# Antibody recognition of a RelE/ParE family toxin

The target was a type II toxin-antitoxin system RelE/ParE family toxin from Nitrobacteraceae.

Target sequence: MQLRYSRYVRSDLDTIWDTIAPHGVFTADAWLDKIEARFAQLLQFPYSAPIHSEIAANARALVVERWLVIYSVTSDSVDIIRVVDGARDLSRLDLPTD

Starting antibody Fv, numbered sequentially along each chain: VH: EVQLVESGGGLVQPGGSLRLSCAASGFFINMHTIHWVRQAPGKGLEWVASIIPDDDDTSYADSVKGRFTISADTSKNTAYLQMNSLRAEDTAVYYCARERYYGRHPRMDYWGQGTLVTVSS VL: DIQMTQSPSSLSASVGDRVTITCRASQSIDDNLAWYQQKPGKAPKLLIYSASVLQSGVPSRFSGSRSGTDFTLTISSLQPEDFATYYCQQFDDSTGLKATFGQGTKVEIK

Predicted starting complex, target first:
Amino acid sequence: MQLRYSRYVRSDLDTIWDTIAPHGVFTADAWLDKIEARFAQLLQFPYSAPIHSEIAANARALVVERWLVIYSVTSDSVDIIRVVDGARDLSRLDLPTD
Amino acid sequence: EVQLVESGGGLVQPGGSLRLSCAASGFFINMHTIHWVRQAPGKGLEWVASIIPDDDDTSYADSVKGRFTISADTSKNTAYLQMNSLRAEDTAVYYCARERYYGRHPRMDYWGQGTLVTVSS
Amino acid sequence: DIQMTQSPSSLSASVGDRVTITCRASQSIDDNLAWYQQKPGKAPKLLIYSASVLQSGVPSRFSGSRSGTDFTLTISSLQPEDFATYYCQQFDDSTGLKATFGQGTKVEIK
Repeated sequence: MQLRYSRYVRSDLDTIWDTIAPHGVFTADAWLDKIEARFAQLLQFPYSAPIHSEIAANARALVVERWLVIYSVTSDSVDIIRVVDGARDLSRLDLPTD
Repeated sequence: EVQLVESGGGLVQPGGSLRLSCAASGFFINMHTIHWVRQAPGKGLEWVASIIPDDDDTSYADSVKGRFTISADTSKNTAYLQMNSLRAEDTAVYYCARERYYGRHPRMDYWGQGTLVTVSS
Repeated sequence: DIQMTQSPSSLSASVGDRVTITCRASQSIDDNLAWYQQKPGKAPKLLIYSASVLQSGVPSRFSGSRSGTDFTLTISSLQPEDFATYYCQQFDDSTGLKATFGQGTKVEIK
């Protein structure tokens, strides 16, 4: 089982970092490390988070405090699709075409 | 905890080849930049090569271009440095280091302990 | 390519001294400069990035500053564990894939 990232994830994490960094660069770094550590949890327990079919068929979402890790599971990978503020309208997210 | 562990160093003759490994734990190398940095005995730090594994985007110092190849296997969370046509001046401790892909502030925040490569007749 | 000129190459100092190390970039690099400490037989350790931001766990006696293309590492009151070699380092392009180190400054006990 391997970890894959959509083309949106780098920008999503930069946006999260930018939101936190005015409160402290160290704090922003720590939260991003914490989010990335939760990806290891998804590799161990890929089906542990609930299905969110309103986002896409087979989409799942893991809550990390105020953020939502949107992902899917294939036969050989956990695909991280988006990492977004949990208060956003999930039906309007841009998703990778693949 | 974030760790990087280099391996594969040793004694090799000039013109020979060696492959170094940088095994990562506590993070996924996929979108980070992994650097190889070397230090000859009694000398300063010299950047050697870098890779962003998911992009297969690589860069090399002029001193090693054409002889060294950096690569990565994200399924093993490991980066590699293939060193060919080795010369005496390639003798050094080789470190791998992580550059964090987020945070907009480039830095090599975690380093391995290094592996010694000795090129001698 | 961007050259980093670090000075001095070595210095002798006593515990409690204020120590200043300078790096000059051959062209503008904004704040994209880091400082590392290295002790004999050990890997380098990140001290400061973005010219002035302290890495987590680094004592507040370390500080960094920038004036144009001149960058300064300051140790306000040298401690016994601070005798080491210090390197500046910049990233040589917008991709962050290239890096250049200064030649190092060895800080020795007087």

All structures and binding effects were computed, not measured.

## Design 1

The heavy chain received Y to L at position 102 and R to K at position 104, both in CDR-H3. The tyrosine had touched target L32 and hydrogen-bonded to D33, while the arginine paired with target D18.

Together, the substitutions were expected to hurt, so the starting design remained the parent. The leucine met target D14, W17 and L32, and the lysine kept the salt bridge. Losing the hydrogen bond may have mattered, but neither substitution was tested alone.

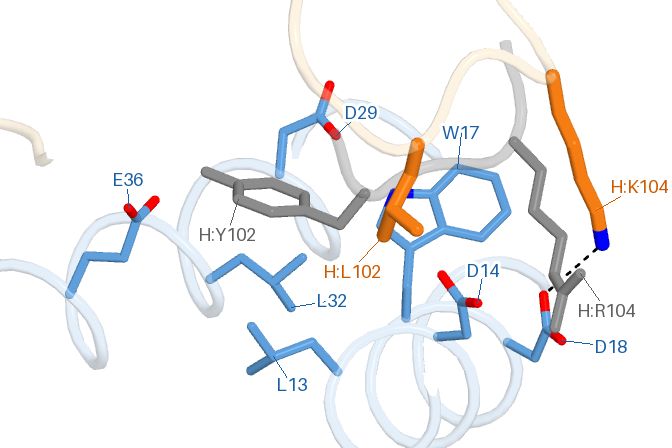
Heavy Y to L at 102 and R to K at 104 near target W17, D18 and L32, with old side chains gray, new ones orange and target residues blue. Each close-up shows one of several predicted models, with close polar atoms joined by dashes; the text counts only contacts that most of the models share.

## Design 2

In heavy CDR-H1, F to K at position 27 accompanied F to V at position 28. Heavy F27 had only grazed target E36, whereas heavy F28 lay against target L3, F39, A40 and L43.

This pair was expected to hurt and was dropped. The lysine formed salt bridges with target D33 and E36, but the valine reached only target L3. The new charge pairs probably could not repay the lost hydrophobic packing.

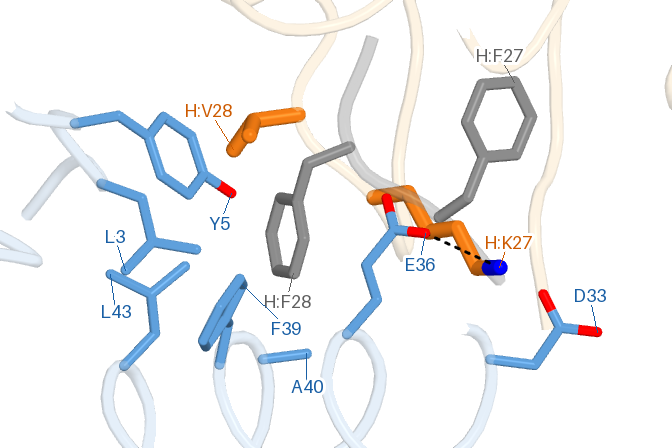
Heavy F to K at 27 and F to V at 28, with target L3, D33, E36 and F39.

## Design 3

The substitution was N to F at heavy position 30, in CDR-H1. The asparagine had touched target Y5 and hydrogen-bonded to the backbone of L3.

The change was expected to help, and this design became the parent. In a shifted pose, the ring packed against target Y5, V9, R10 and L13, and its backbone bonded to R10. Heavy M31 moved over to target L13 and E36. Burying more nonpolar surface likely outweighed the loss of the original hydrogen bond.

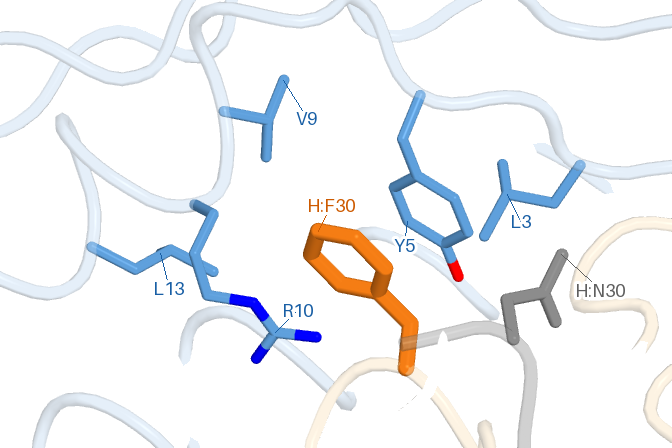
Heavy N to F at 30 beside target Y5, V9, R10 and L13.

## Design 4

The light framework received Y to F at position 49, where the tyrosine had just brushed target F26.

Removing the hydroxyl was expected to hurt badly, and the tyrosine stayed. The phenylalanine touched target V25, and the pose shifted: heavy F28 lost target F39, while heavy F30 lost target V9 and its bond to R10. The cost may have arisen at these other sites, since the local contacts did not explain it.

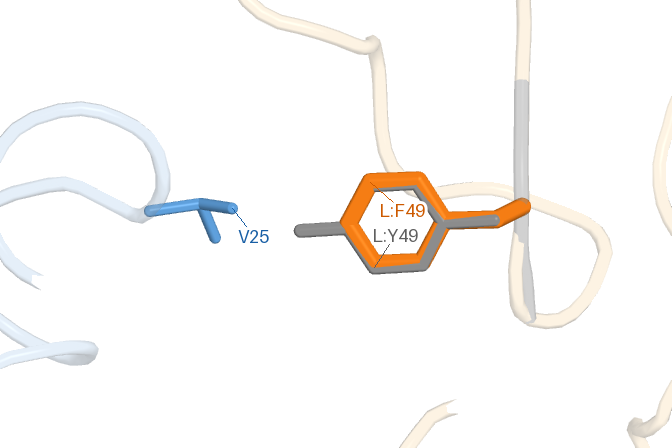
Light Y to F at 49 near target V25, with the old binder laid onto the new pose.

## Design 5

Heavy CDR-H3 took Y to G at position 102 and H to I at position 105. The tyrosine had contacted target L13, D14, W17 and L32, and the histidine target F26.

Expected to help, both substitutions were carried forward. The glycine made no lasting contact, the isoleucine settled against target W17 and V25, and heavy Y101 left target R10 for W17, D29 and L32. Less bulk may have let the loop resettle while isoleucine matched a nonpolar patch, though their contributions were not separated.

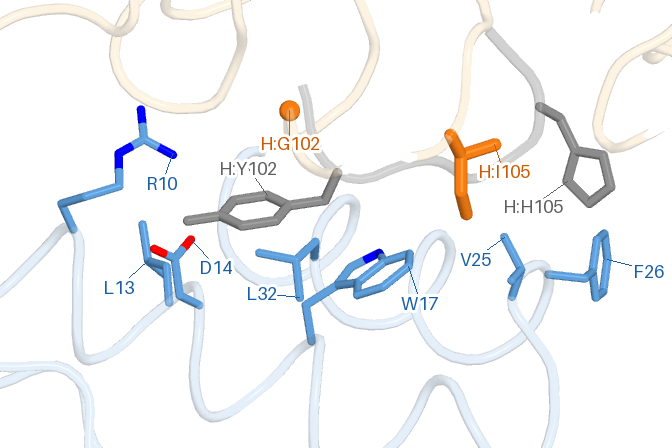
Heavy Y to G at 102 and H to I at 105, with target W17, V25, F26 and L32.

## Design 6

This design carried F to N at heavy position 27, whose ring had made only glancing contact with target E36.

The substitution was expected to hurt greatly and was discarded. No reliable pose emerged, so contacts offered no explanation. The phenylalanine might have supported the shape of CDR-H1.

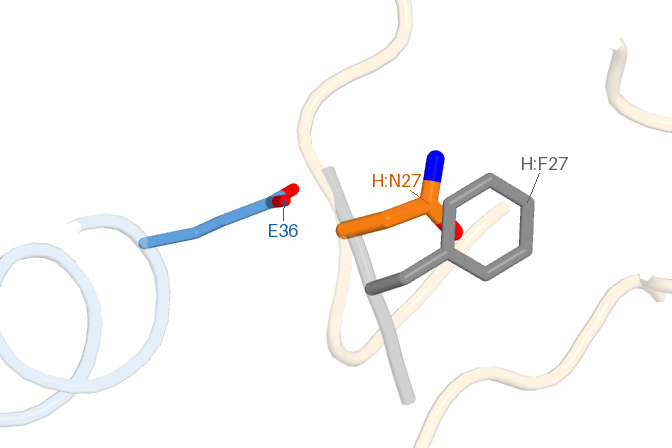
Heavy F to N at 27 near target E36.

## Design 7

F to L at heavy position 30 was combined with Y to M at heavy position 101. The phenylalanine had covered target Y5, V9, R10 and L13. The tyrosine had rested on target W17, D29, L32 and D33, hydrogen-bonding to D33.

The parent was retained, as the combination was expected to hurt. The leucine touched only target Y5, and the methionine lay against target R10, L13, D14 and L32. Reduced packing at 30, lost hydrogen bonds at 101, or both could have been responsible.

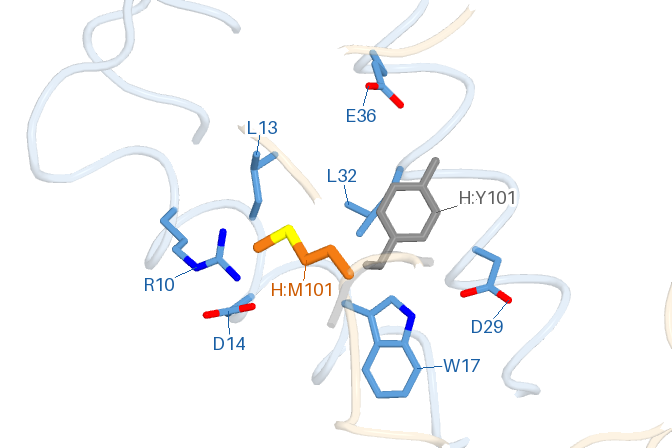
Heavy Y to M at 101 among target R10, L13, W17, D29 and L32.

## Design 8

The heavy chain received I to D at position 52, in CDR-H2, and R to Y at position 107, in CDR-H3. The isoleucine had leaned on target R10, and the arginine had paired with target D29.

These changes were expected to hurt severely, and neither was kept. The aspartate formed a salt bridge with target R10, but the tyrosine found no steady partner and heavy F30 lost target L13. The new charge pair apparently did not make up for the losses.

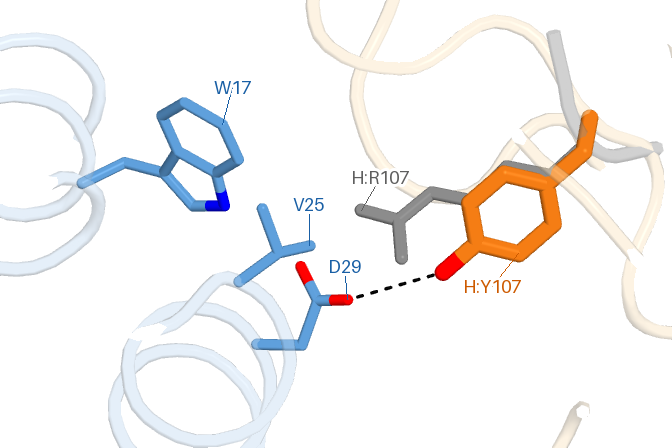
Heavy R to Y at 107, with target W17, V25 and D29.

## Design 9

In heavy CDR-H3, R to K at position 100 came with G to S at position 102. The arginine had formed salt bridges with target D29 and D33, while the glycine had no persistent contact.

The pair was expected to help and gave the new parent. Lysine preserved the salt bridges, and serine also stayed free of steady contact. Heavy Y101 lost target W17 but gained a hydrogen bond to E36, and heavy I105 added target F26 and D29. The benefit plausibly came from a better-seated loop, through either substitution or both.

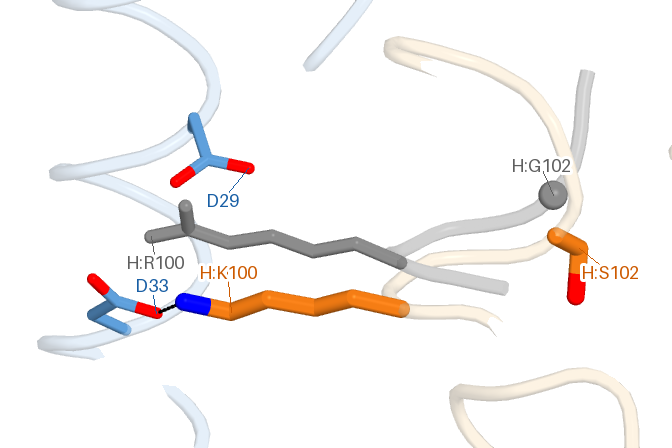
Heavy R to K at 100 and G to S at 102 near target D29 and D33.

## Design 10

F to N at heavy position 30 and K to R at heavy position 100 restored the starting residues there. The ring had spanned target Y5, V9, R10 and L13, and the lysine had bridged target D29 and D33.

Reverting was expected to hurt substantially, so the parent stood. The arginine maintained the salt bridges, but the asparagine touched only target Y5, the pose shifted, and heavy M31 left target L13, E36 and F39. Given design 3, losing the ring probably explained at least part of the cost.

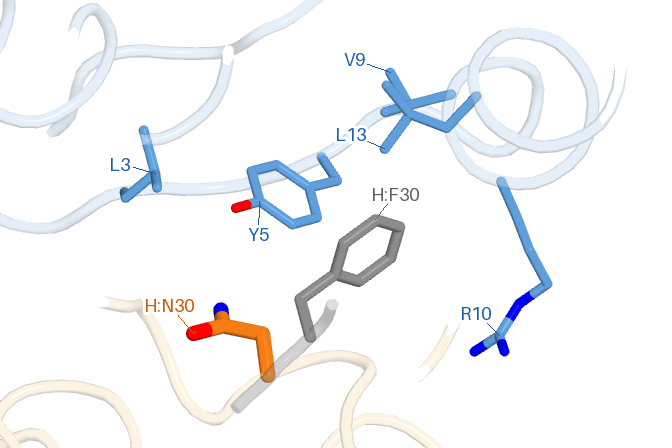
Heavy F to N at 30 beside target Y5, V9, R10 and L13.

## Design 11

The heavy substitutions were F to Y at position 28 and Y to K at position 101. Heavy F28 had nestled among target L3, E36, F39, A40 and L43. Heavy Y101 had touched target D29 and hydrogen-bonded to L32, D33 and E36.

The exchange was expected to hurt a great deal and was set aside. The new tyrosine missed target F39, and the lysine held no stable contact despite the acidic surface. Positive charge seemed a poor replacement for a ring that both packed and hydrogen-bonded, although the added hydroxyl at 28 may also have interfered.

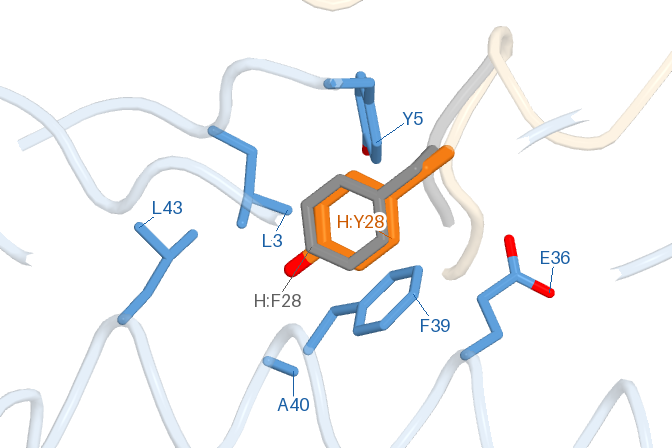
Heavy F to Y at 28 among target L3, F39, A40 and L43.

## Design 12

R to D at heavy position 107 replaced a salt-bridge partner of target D29.

Reversing the charge was expected to hurt, and arginine was retained. The aspartate sat close to target D29, which also lost its bridge to heavy K100. Repulsion between the carboxylates was the likely cause.

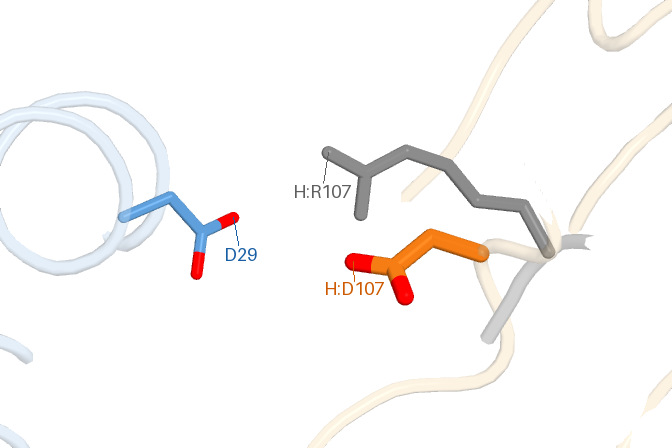
Heavy R to D at 107 near target D29.

## Design 13

The substitution was R to V at heavy position 104, where arginine had paired with target D14 and lain against W17.

This was expected to hurt and was not adopted. Valine still touched target W17 but could form no salt bridge, suggesting that the charge pair mattered.

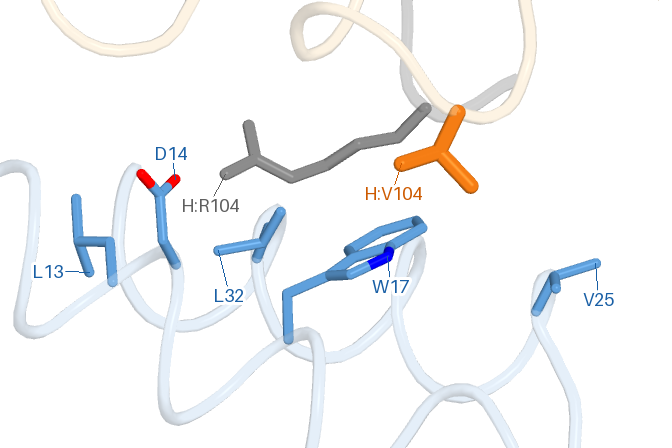
Heavy R to V at 104, with target D14 and W17.

## Design 14

F to W at heavy position 30 was paired with R to F at heavy position 104. The old residues had contacted target Y5, V9, R10 and L13, and target D14 and W17, respectively.

Neither was kept, because together they were expected to hurt sharply. The tryptophan lacked the contact with target L13 and the backbone bond to R10, and heavy F104 had no consistent partner. An oversized ring may have compounded the loss of the salt bridge.

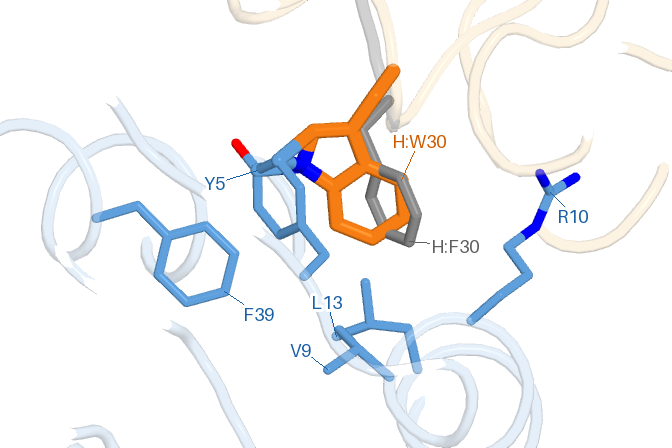
Heavy F to W at 30 beside target Y5, V9, R10 and L13.

## Design 15

Heavy CDR-H2 received P to N at position 53, whose backbone had hydrogen-bonded to target R10.

Binding was expected to stay about the same, and the parent was unchanged. The asparagine packed against target R10 instead, perhaps an even trade.

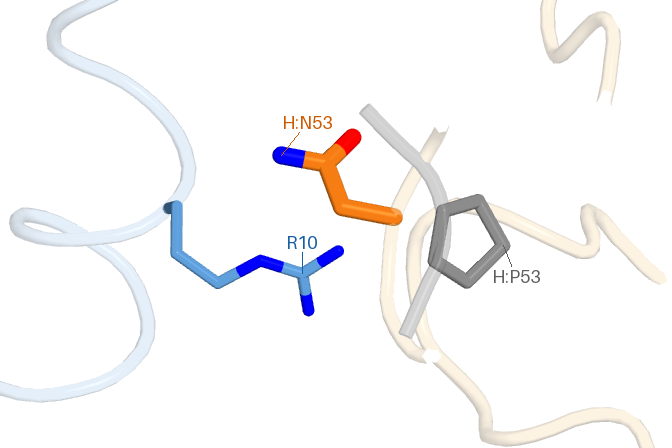
Heavy P to N at 53 near target R10.

## Design 16

F to I at heavy position 28 replaced the ring lying against target L3, E36, F39, A40 and L43.

The substitution was expected to hurt and was rejected. Isoleucine kept the backbone bond to target E36 but no longer reached L3 or L43. It was probably too short to span the patch.

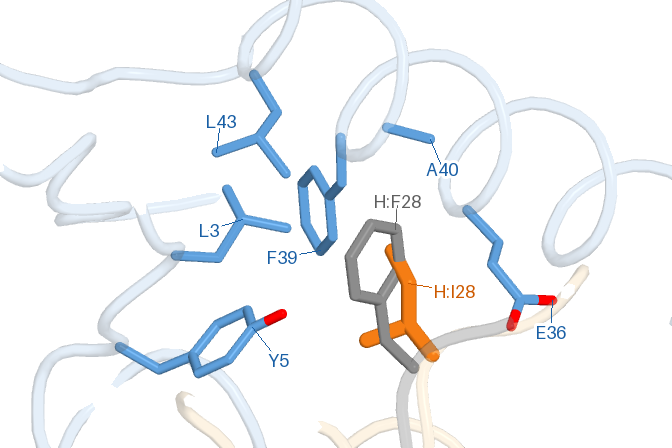
Heavy F to I at 28 among target L3, E36, F39 and L43.

## What the predictions favored

Design 9 was the best overall, predicted to bind far better than the start. It carried heavy F30, K100, S102 and I105.

Final sequence: VH: EVQLVESGGGLVQPGGSLRLSCAASGFFIFMHTIHWVRQAPGKGLEWVASIIPDDDDTSYADSVKGRFTISADTSKNTAYLQMNSLRAEDTAVYYCAREKYSGRIPRMDYWGQGTLVTVSS VL: DIQMTQSPSSLSASVGDRVTITCRASQSIDDNLAWYQQKPGKAPKLLIYSASVLQSGVPSRFSGSRSGTDFTLTISSLQPEDFATYYCQQFDDSTGLKATFGQGTKVEIK

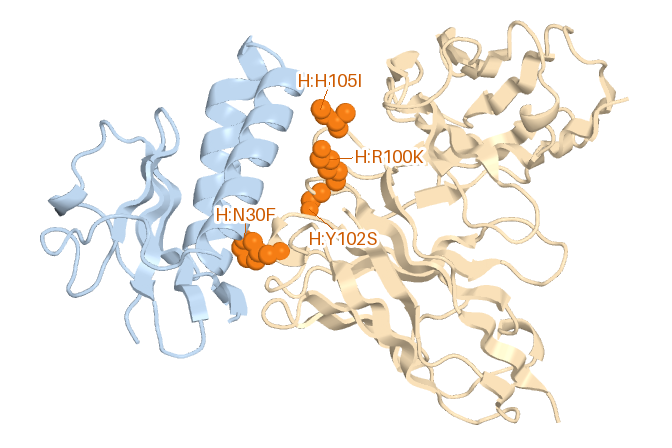
The final complex, with the target pale blue, the binder pale orange and side chains that differ from the start as orange spheres.

The predictions favored phenylalanine at heavy 28, against target L3, F39, A40 and L43, and at heavy 30, against target Y5, V9, R10 and L13. Designs with smaller, larger or more polar residues there fared worse, though most carried another substitution too.

In heavy CDR-H3, they favored positive charges facing the target's aspartates: K100 toward D29 and D33, R104 toward D14, and R107 toward D29. The best loop also had a hydrogen-bonding tyrosine at 101, a small residue at 102 and a nonpolar isoleucine at 105 over target W17, V25 and F26, although these three preferences rested on paired substitutions.

The changes to avoid were removing or reversing those charges, shrinking the CDR-H1 rings, and replacing heavy F27 or light Y49, both predicted to matter far more than their sparse contacts suggested.